Designing a minibinder for a Streptomyces DUF3515 domain-containing protein

Target sequence: MLMAAAGCSSSSDADTGAAVPSPSAKEAAACAALDKALPDSVAGQKRHDPTPDSPLTARWGNGDAEIVLRCGIPRPEEMSDPTLPGVGVEGVDWTVQQRAEGPRFITQYRDPYVELLTGKRYANDASVLQPFGAPIQQAIAKTV

Starting binder sequence: SKEKITRESRAHAVPLLNEAIKDQGIDADPLKESDLTFVSYEQLSPKTRQVVFKFILKPRTPEGEVEVPLQITILYVIPKGEN

Here is the predicted structure of the unmutated complex.
Amino acid sequence: MLMAAAGCSSSSDADTGAAVPSPSAKEAAACAALDKALPDSVAGQKRHDPTPDSPLTARWGNGDAEIVLRCGIPRPEEMSDPTLPGVGVEGVDWTVQQRAEGPRFITQYRDPYVELLTGKRYANDASVLQPFGAPIQQAIAKTV
Amino acid sequence: SKEKITRESRAHAVPLLNEAIKDQGIDADPLKESDLTFVSYEQLSPKTRQVVFKFILKPRTPEGEVEVPLQITILYVIPKGEN
């Protein structure tokens, strides 16, 4: 059975890596609270957002040292893969996806999901997660 | 120390696995620390360690109990001010 109509086209417009997420209003409110709690510096990198930004995204640094946060992404399929590493840092649990571009981290057991896309400088380095623990705990409740 | 980190990672892995079993609706007994066999310890960076354990998941199916060998990886971050 094929449902290949315009509906499939609409789903393919969903963000796959870089764009601003489209969460519900309730999820967006939690993300806005997180955004207010985020630090001005992470791993020595200064926060900068290139335009009037969304409270659903945040960026620090550039190039191989870049850290990009997205709040309110849909649950990534990768979270069902038990072979991906887990890490708990400062009261927040994450799934780790190693990538050639640098590690990707996704929060576990919290709604909305928070994603960190980090550059190659952070390869094999989960300590980049330390400053996000307290803000996430403050703004985003655990589901379990 | 390697011994402390491995012990803490084993203790961390058990609830993580049991939550995953529950969340996926898998009909299996909860795992215990003794069900995890150490595989490797590795320093990935100055503050990040990787510990790997193997275990056998035993889901019950209509055809009987099945044994599924799996691994779990735990990353451990050295707290500030420690080495």

All structures and binding effects described here are computed predictions, not experimental measurements.

Trial 1. What does T6->I + Y41->I + Q50->A + V51->L do to the starting binder?

Prediction: The variant is expected to bind worse. These binder positions lie in the first helix and the first two strands, and none starts in steady contact with the target. The variant cannot be placed reliably on the target, so contacts do not explain the loss, though a disturbed binder fold might. The starting design is kept.

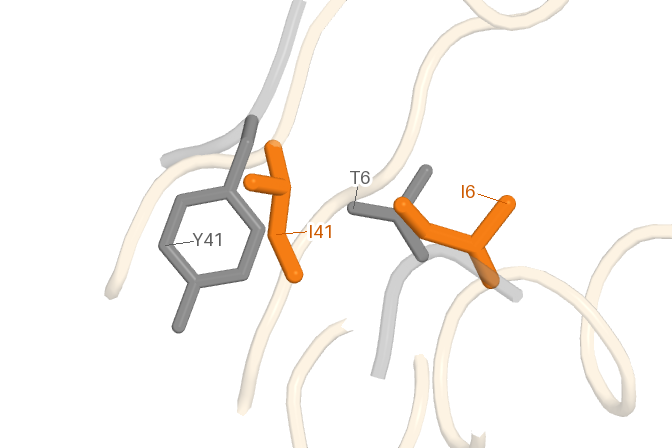
T6->I and Y41->I, with old side chains in gray and new ones in orange; target residues, blue in these close-ups, are too distant to appear here. In every panel, a dashed line is a polar contact in that particular model; the description keeps to bonds found in a majority of the models.

Trial 2. How does T73->V, in the binder's third strand, affect binding?

Prediction: It is expected to reduce affinity, and T73 stays. Binder T73 rests against target P85 and makes a backbone-to-backbone hydrogen bond with target G86. Valine has nearly the same shape, with a methyl in place of the hydroxyl, yet it leaves the binding mode uncertain. The hydroxyl may matter, but the contacts do not show why.

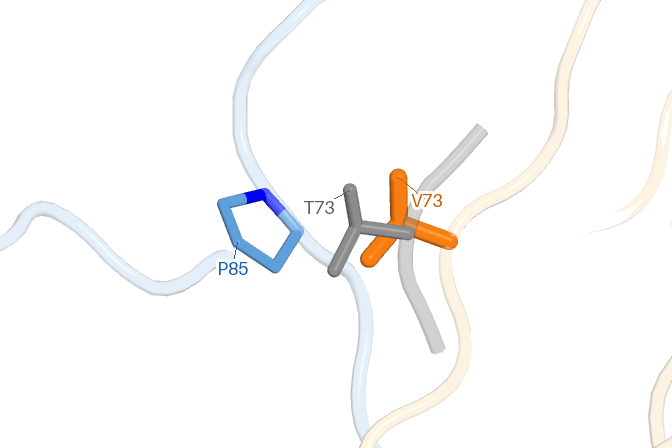
T73->V beside target P85.

Trial 3. What about T48->H, in the binder's second strand?

Prediction: This mutation is predicted to be harmful and is dropped. Binder T48 hydrogen-bonds to the backbone of target A126, whereas histidine yields no dependable model of the complex. A bond to a backbone demands a particular distance and angle, which a bulky ring probably cannot reproduce.

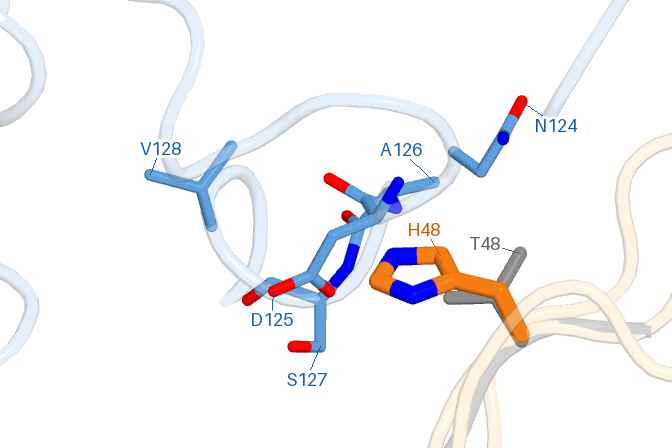
T48->H laid onto the earlier design's pose, near target N124, D125, A126, S127 and V128.

Trial 4. What follows from L44->Y, in the binder's first strand?

Prediction: Weaker binding is expected, so the starting design is still the best design so far. Binder L44 lies against target N124, and with tyrosine there is no clear docking arrangement. The longer, rigid aromatic side chain may fit this spot less well than a compact aliphatic one.

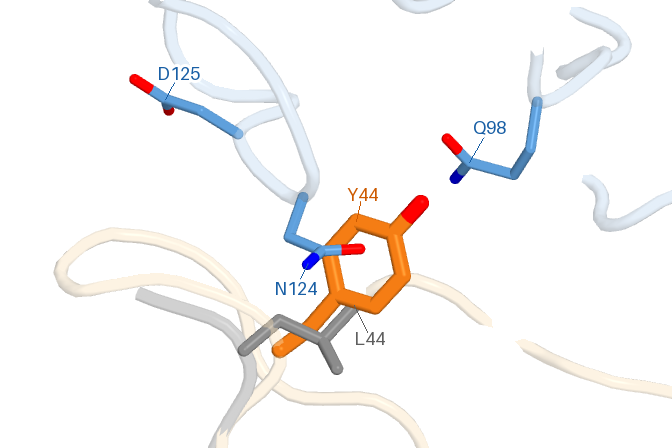
L44->Y laid onto the earlier design's pose, near target Q98, N124 and D125.

Trial 5. How does the binder fare with E8->R + H12->F + E19->L, all in its first helix?

Prediction: It is predicted to bind better. Binder H12 leans only on target V87, while F12 spreads across target G86, V87, G88 and D93. Binder E19 merely grazes target Y109, but L19 settles against it. Binder position 8 has no steady contact before or after, and the unchanged binder Q24 now meets target S80.

A phenyl ring can lie flat where glycines leave a strand exposed, and leucine is a natural partner for a tyrosine ring. Both are plausible reasons, though neither is tested alone. All three mutations go into the best design so far.

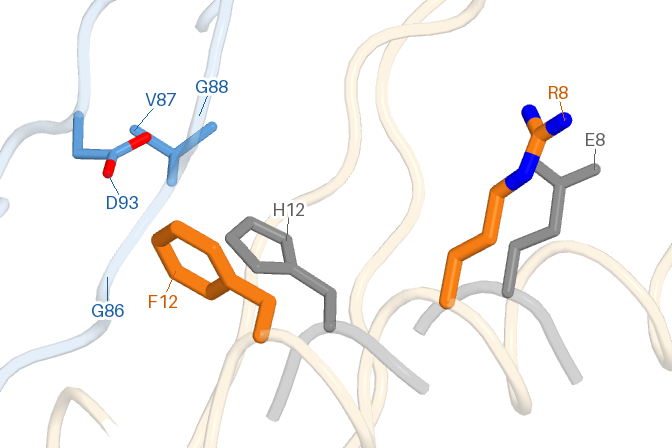
H12->F and E8->R, with target G86, V87, G88 and D93.

Trial 6. What happens with F12->L + L44->F + I74->P + Y76->L?

Prediction: Affinity is expected to fall sharply, and the set is discarded. Beforehand, binder F12 covers the patch around target G88 and binder L44 touches target N124, while binder I74 and Y76 only brush target G86 and V87. Afterward, no convincing complex emerges. Proline could distort the third strand between binder T73 and L75, which both bond to the target's backbone, and losing the ring at binder position 12 may add to the damage.

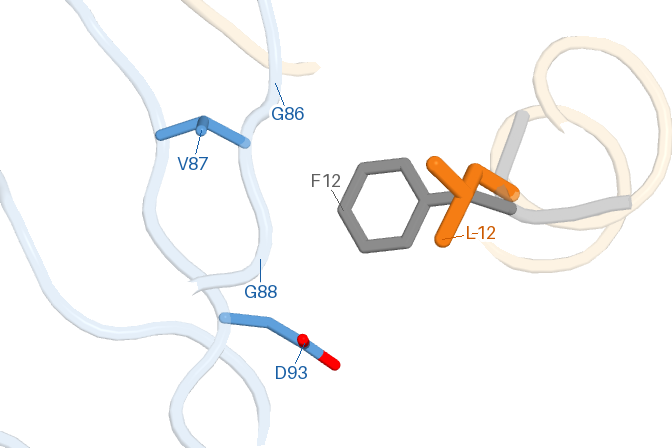
F12->L laid onto the earlier design's pose, with target G86, V87, G88 and D93.

Trial 7. What is the effect of L75->N, in the binder's third strand?

Prediction: The mutation is predicted to be very harmful, and L75 is retained. Binder L75 pairs its backbone with target G86 and sets its side chain against target V87 and V96. With asparagine, the binder's placement becomes unreliable. Asparagine is similar in size but polar, so it probably makes a poor neighbor for these valines.

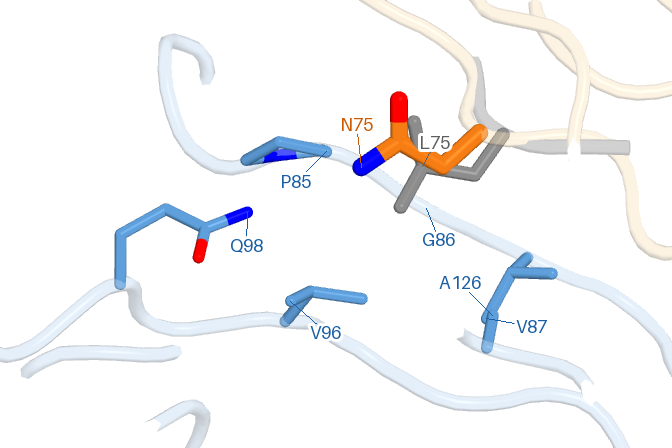
L75->N laid onto the earlier design's pose, with target residues including G86, V87 and V96.

Trial 8. Where does Q71->A, earlier in the same strand, leave the design?

Prediction: Expected affinity is about the same. Binder Q71 only skims target P82 and T83, and alanine does likewise, so the long polar side chain seems to contribute little. The mutation is not carried forward.

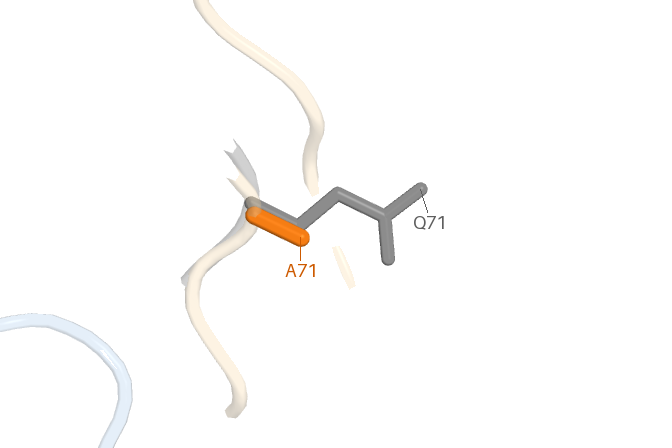
Q71->A, with no target residue near enough to draw.

Trial 9. What comes of E3->K + I21->F + Q24->L + K80->L?

Prediction: Together they are expected to enhance affinity greatly. In the binder's first helix, I21 has no steady target contact, whereas F21 reaches target P82. Binder Q24 touches target S80 and hydrogen-bonds to its backbone; L24 gives up that bond but contacts both S80 and P82. In a binder loop, K80 hardly reaches target Q130, while L80 rests against it. Binder position 3 stays out of the interface.

Aromatic and aliphatic side chains both pack well on proline, so a nonpolar cover over target P82 is a reasonable explanation, although the credit cannot be divided. This variant becomes the best design so far.

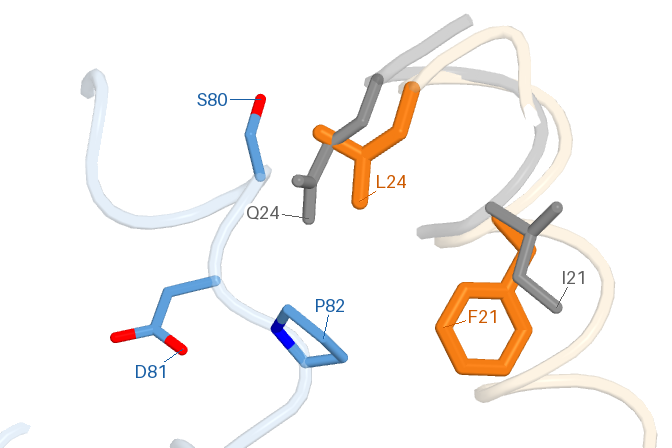
Q24->L and I21->F, with target S80, D81 and P82.

Trial 10. How does F21->A + L24->M + I72->A + T73->E compare?

Prediction: It is predicted to bind worse and is set aside. Binder A21 and M24 both lose the contact with target P82, though M24 keeps target S80. Binder I72 lightly touches target P82 and L84, and A72 brushes only P82. Binder E73 preserves the contact with target P85 and the backbone bond to target G86, and binder L75 now meets P85 too. Uncovering target P82 is a likely cost, but the strand mutations may share the blame.

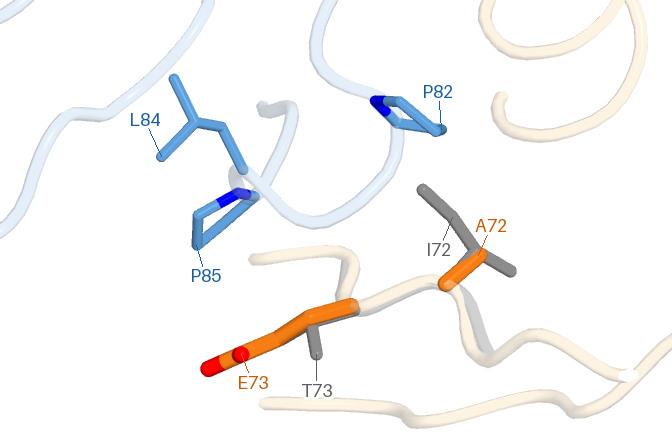
T73->E and I72->A, with target P82, L84 and P85.

Trial 11. What does L75->P do in the binder's third strand?

Prediction: Much weaker binding is expected, so leucine stays. Binder L75 bonds to the backbone of target G86 and contacts target V87 and V96, while the proline variant finds no well-defined position. Proline lacks a backbone NH and bends strands, so it probably disrupts the pairing. Taken with asparagine, this suggests that the position needs both a regular backbone and a nonpolar side chain.

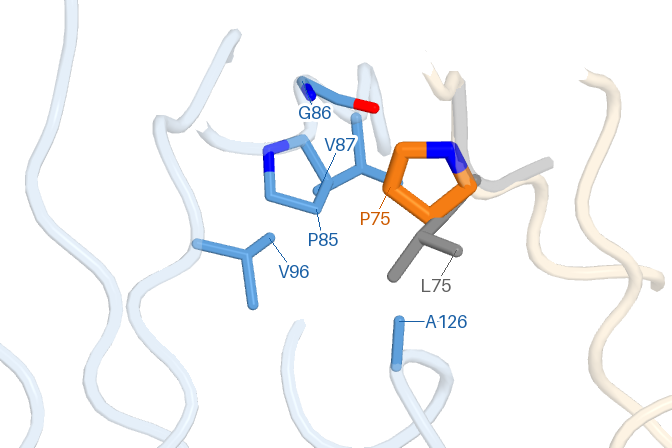
L75->P laid onto the earlier design's pose, with target P85, G86, V87, V96 and A126.

Trial 12. What does Q71->A do when made on the current design?

Prediction: It is predicted to be harmless, with no gain either. Here neither glutamine nor alanine at binder position 71 holds a steady target contact, showing that a residue can belong to the binding strand and still do little. Q71 remains.

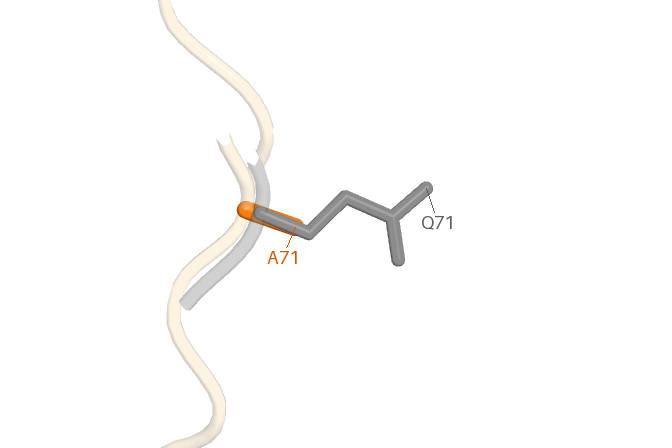
Q71->A, with no target residue within drawing range.

Trial 13. How does A20->R, in the binder's first helix, change things?

Prediction: A large gain in affinity is expected. Binder A20 scarcely reaches target P82. R20 lies along that proline and hydrogen-bonds to the backbones of target P82 and L84, as well as to target T95. Elsewhere, binder L16 picks up target Q108 and binder L70 and I72 pick up target T83, while binder L75 loses target V96.

Arginine combines a long aliphatic stem with a tip rich in hydrogen-bond donors, which appears to suit a loop offering a proline ring and backbone carbonyls. As the only mutation, it earns the credit, and it joins the best design so far.

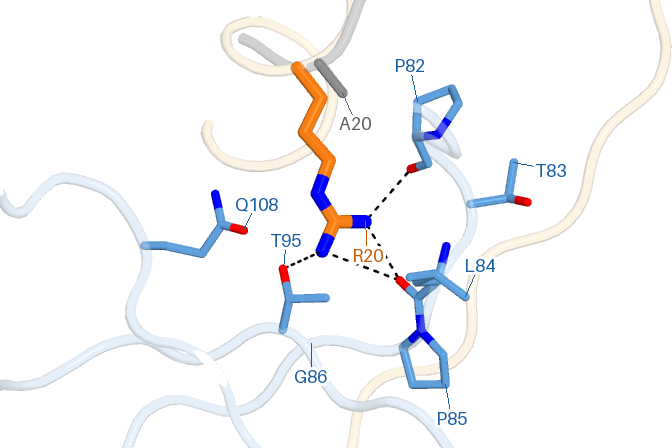
A20->R, with target residues including P82, T83, L84 and T95.

Trial 14. What results from L16->F + R20->M + F21->R + L44->I?

Prediction: The combination is expected to reduce affinity and is not adopted. Binder F16 keeps leucine's contacts with target Q108 and Y109, adds target G86 and D93, and bonds through its backbone to Y109. Binder M20 also makes a backbone bond to target Y109, but arginine's bonds to target P82, L84 and T95 vanish. Binder positions 20, 21 and 24 all lose their packing against P82.

Binder I44 still touches target N124, and binder L75 gains target P85, while binder F12 and L70 lose target G86 and T83, respectively. The new contacts apparently cannot make up for releasing the target's P82 loop.

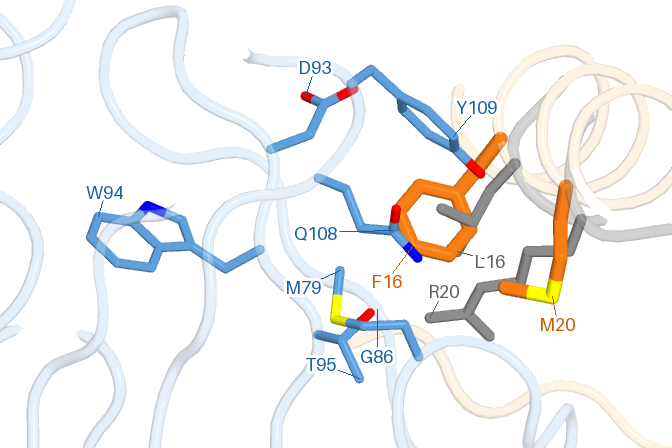
R20->M and L16->F, with target residues including G86, D93, T95, Q108 and Y109.

Trial 15. What about T48->Y + Q71->T + T73->Q, in the binder's second and third strands?

Prediction: The variant is predicted to bind far worse and is dropped. Binder T48 bonds to the backbone of target A126, binder T73 engages target P85 and G86, and binder Q71 just grazes target T83. The new complex is too uncertain to read. Both threonines are sensitive to single mutations in earlier trials, which makes them likelier causes than position 71.

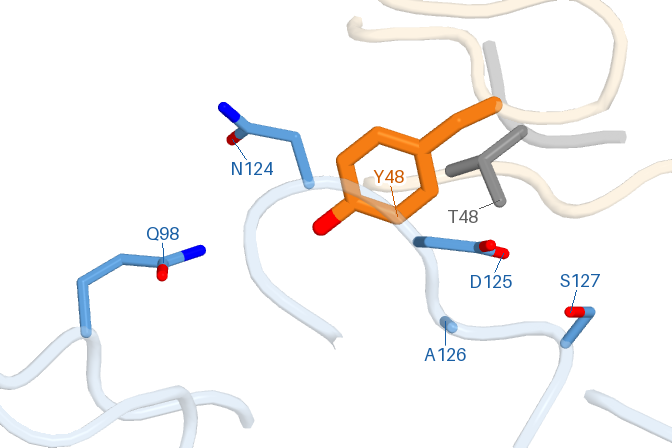
T48->Y, with target Q98, N124, D125, A126 and S127.

Trial 16. How does the binder's helix respond to F21->Y?

Prediction: Little change in affinity is expected, and F21 stays. Tyrosine sits against target P82 as phenylalanine does, suggesting that the shared ring is what counts. Binder D23 gains a salt bridge with target R75 and binder L80 meets target E90, while binder L70 and I72 let go of target T83.

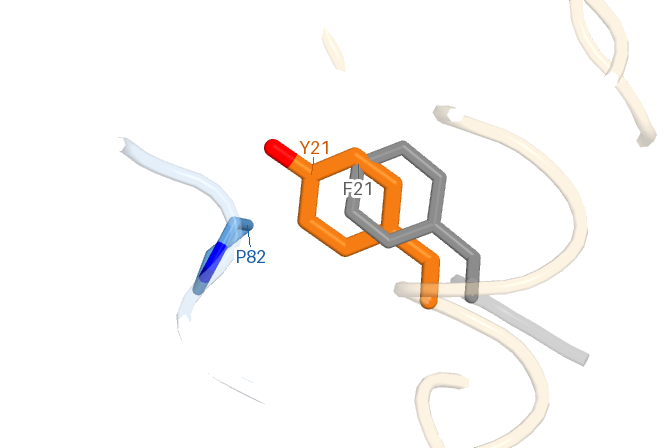
F21->Y beside target P82.

Trial 17. What is the outcome of R20->F + T48->N + P79->S?

Prediction: These mutations are predicted to be severely harmful, and none is kept. No trustworthy binding arrangement remains. Phenylalanine cannot supply the side-chain hydrogen bonds that binder R20 makes to target P82, L84 and T95, and asparagine may miss the bond from binder T48 to target A126. Binder P79, in a loop, has only glancing contact with target Q130, though serine could loosen that loop. The individual costs cannot be separated.

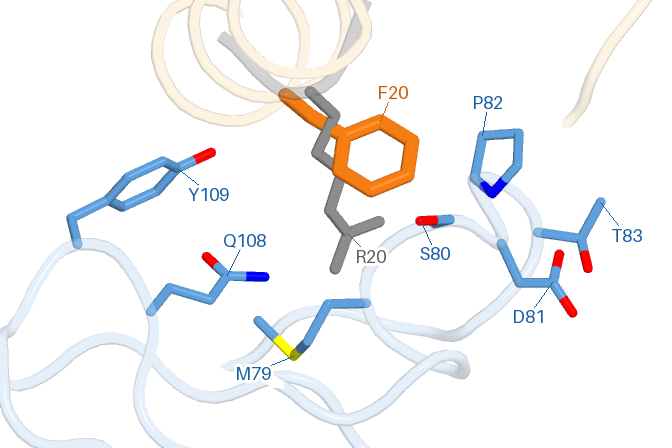
R20->F, with target residues including S80, P82, T83, Q108 and Y109.

Trial 18. What does P15->R + L19->M + L24->H do along the binder's first helix?

Prediction: The set is predicted to be roughly neutral and is not carried forward. Binder position 15 trades a faint contact with target Y109 for one with target D93. Binder M19 keeps leucine's contact with target Y109 and extends to target V144. Binder H24 loses target P82 but still touches target S80, now bonding to its backbone.

Binder R20 adds bonds to target Q108 and the backbone of target P85, and binder D23 forms a salt bridge with target R75, while binder L16 loses Q108. Extra polar contacts may bring little because they replace interactions with water.

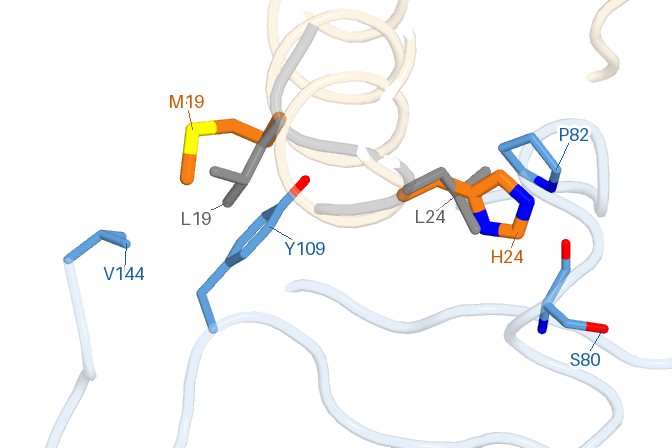
L24->H and L19->M, with target S80, P82, Y109 and V144.

Trial 19. What happens with T6->I on its own?

Prediction: Binding is expected to stay about the same, and T6 is kept. Neither side chain at this binder helix position steadily touches the target, and binder K47 loses its contact with target S127 at no evident cost. This hints that the strand mutations are behind the loss in trial 1, though the surrounding design differs.

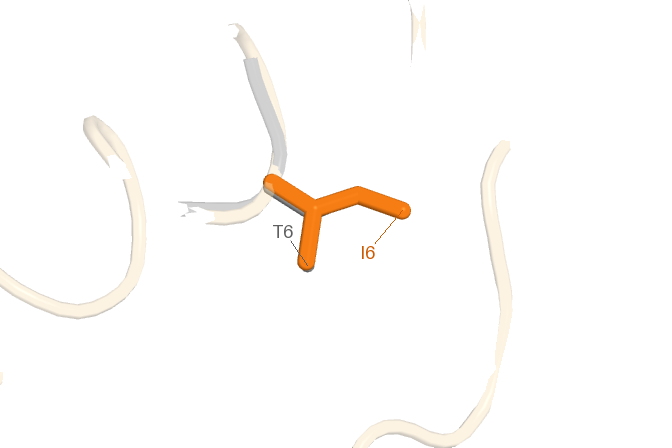
T6->I, with no target residue close enough to show.

The best design overall is the one from trial 13, which carries E3->K + E8->R + H12->F + E19->L + A20->R + I21->F + Q24->L + K80->L. It is predicted to bind far better than the starting design, and its interface is modelled with confidence.

Final binder sequence: SKKKITRRSRAFAVPLLNLRFKDLGIDADPLKESDLTFVSYEQLSPKTRQVVFKFILKPRTPEGEVEVPLQITILYVIPLGEN

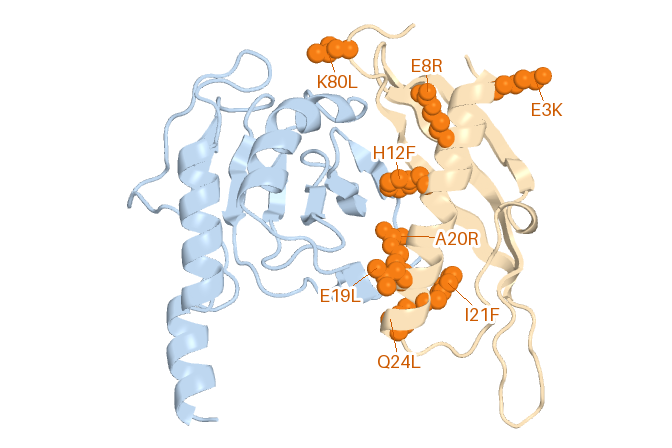
The whole final complex, with the target in pale blue, the binder in pale orange and the side chains that differ from the start as orange spheres.

The predictions favor a binder whose third strand pairs with the target's backbone at G86. On that binder strand, threonine at 73 lies against target P85, leucine at 75 against target V87, and V77, which is never varied, against target V89, A126, S127 and Q130. Nearby, they favor threonine at binder position 48 to bond with the backbone of target A126, and an aliphatic residue at binder position 44 beside target N124.

Along the binder's helix, the predictions favor phenylalanine at 12 over target G86 to G88, a nonpolar side chain at 19 against target Y109, and an aromatic ring at 21 with leucine at 24 around target P82. The clearest single gain is arginine at binder position 20, bonding to the backbone of the target's P82 loop and to target T95. Binder positions 6 and 71 tolerate the single mutations tried. The predictions argue against proline in the pairing strand, a polar residue at binder position 75, rings at 44 or 48, replacing T73 or R20, and leaving target P82 uncovered.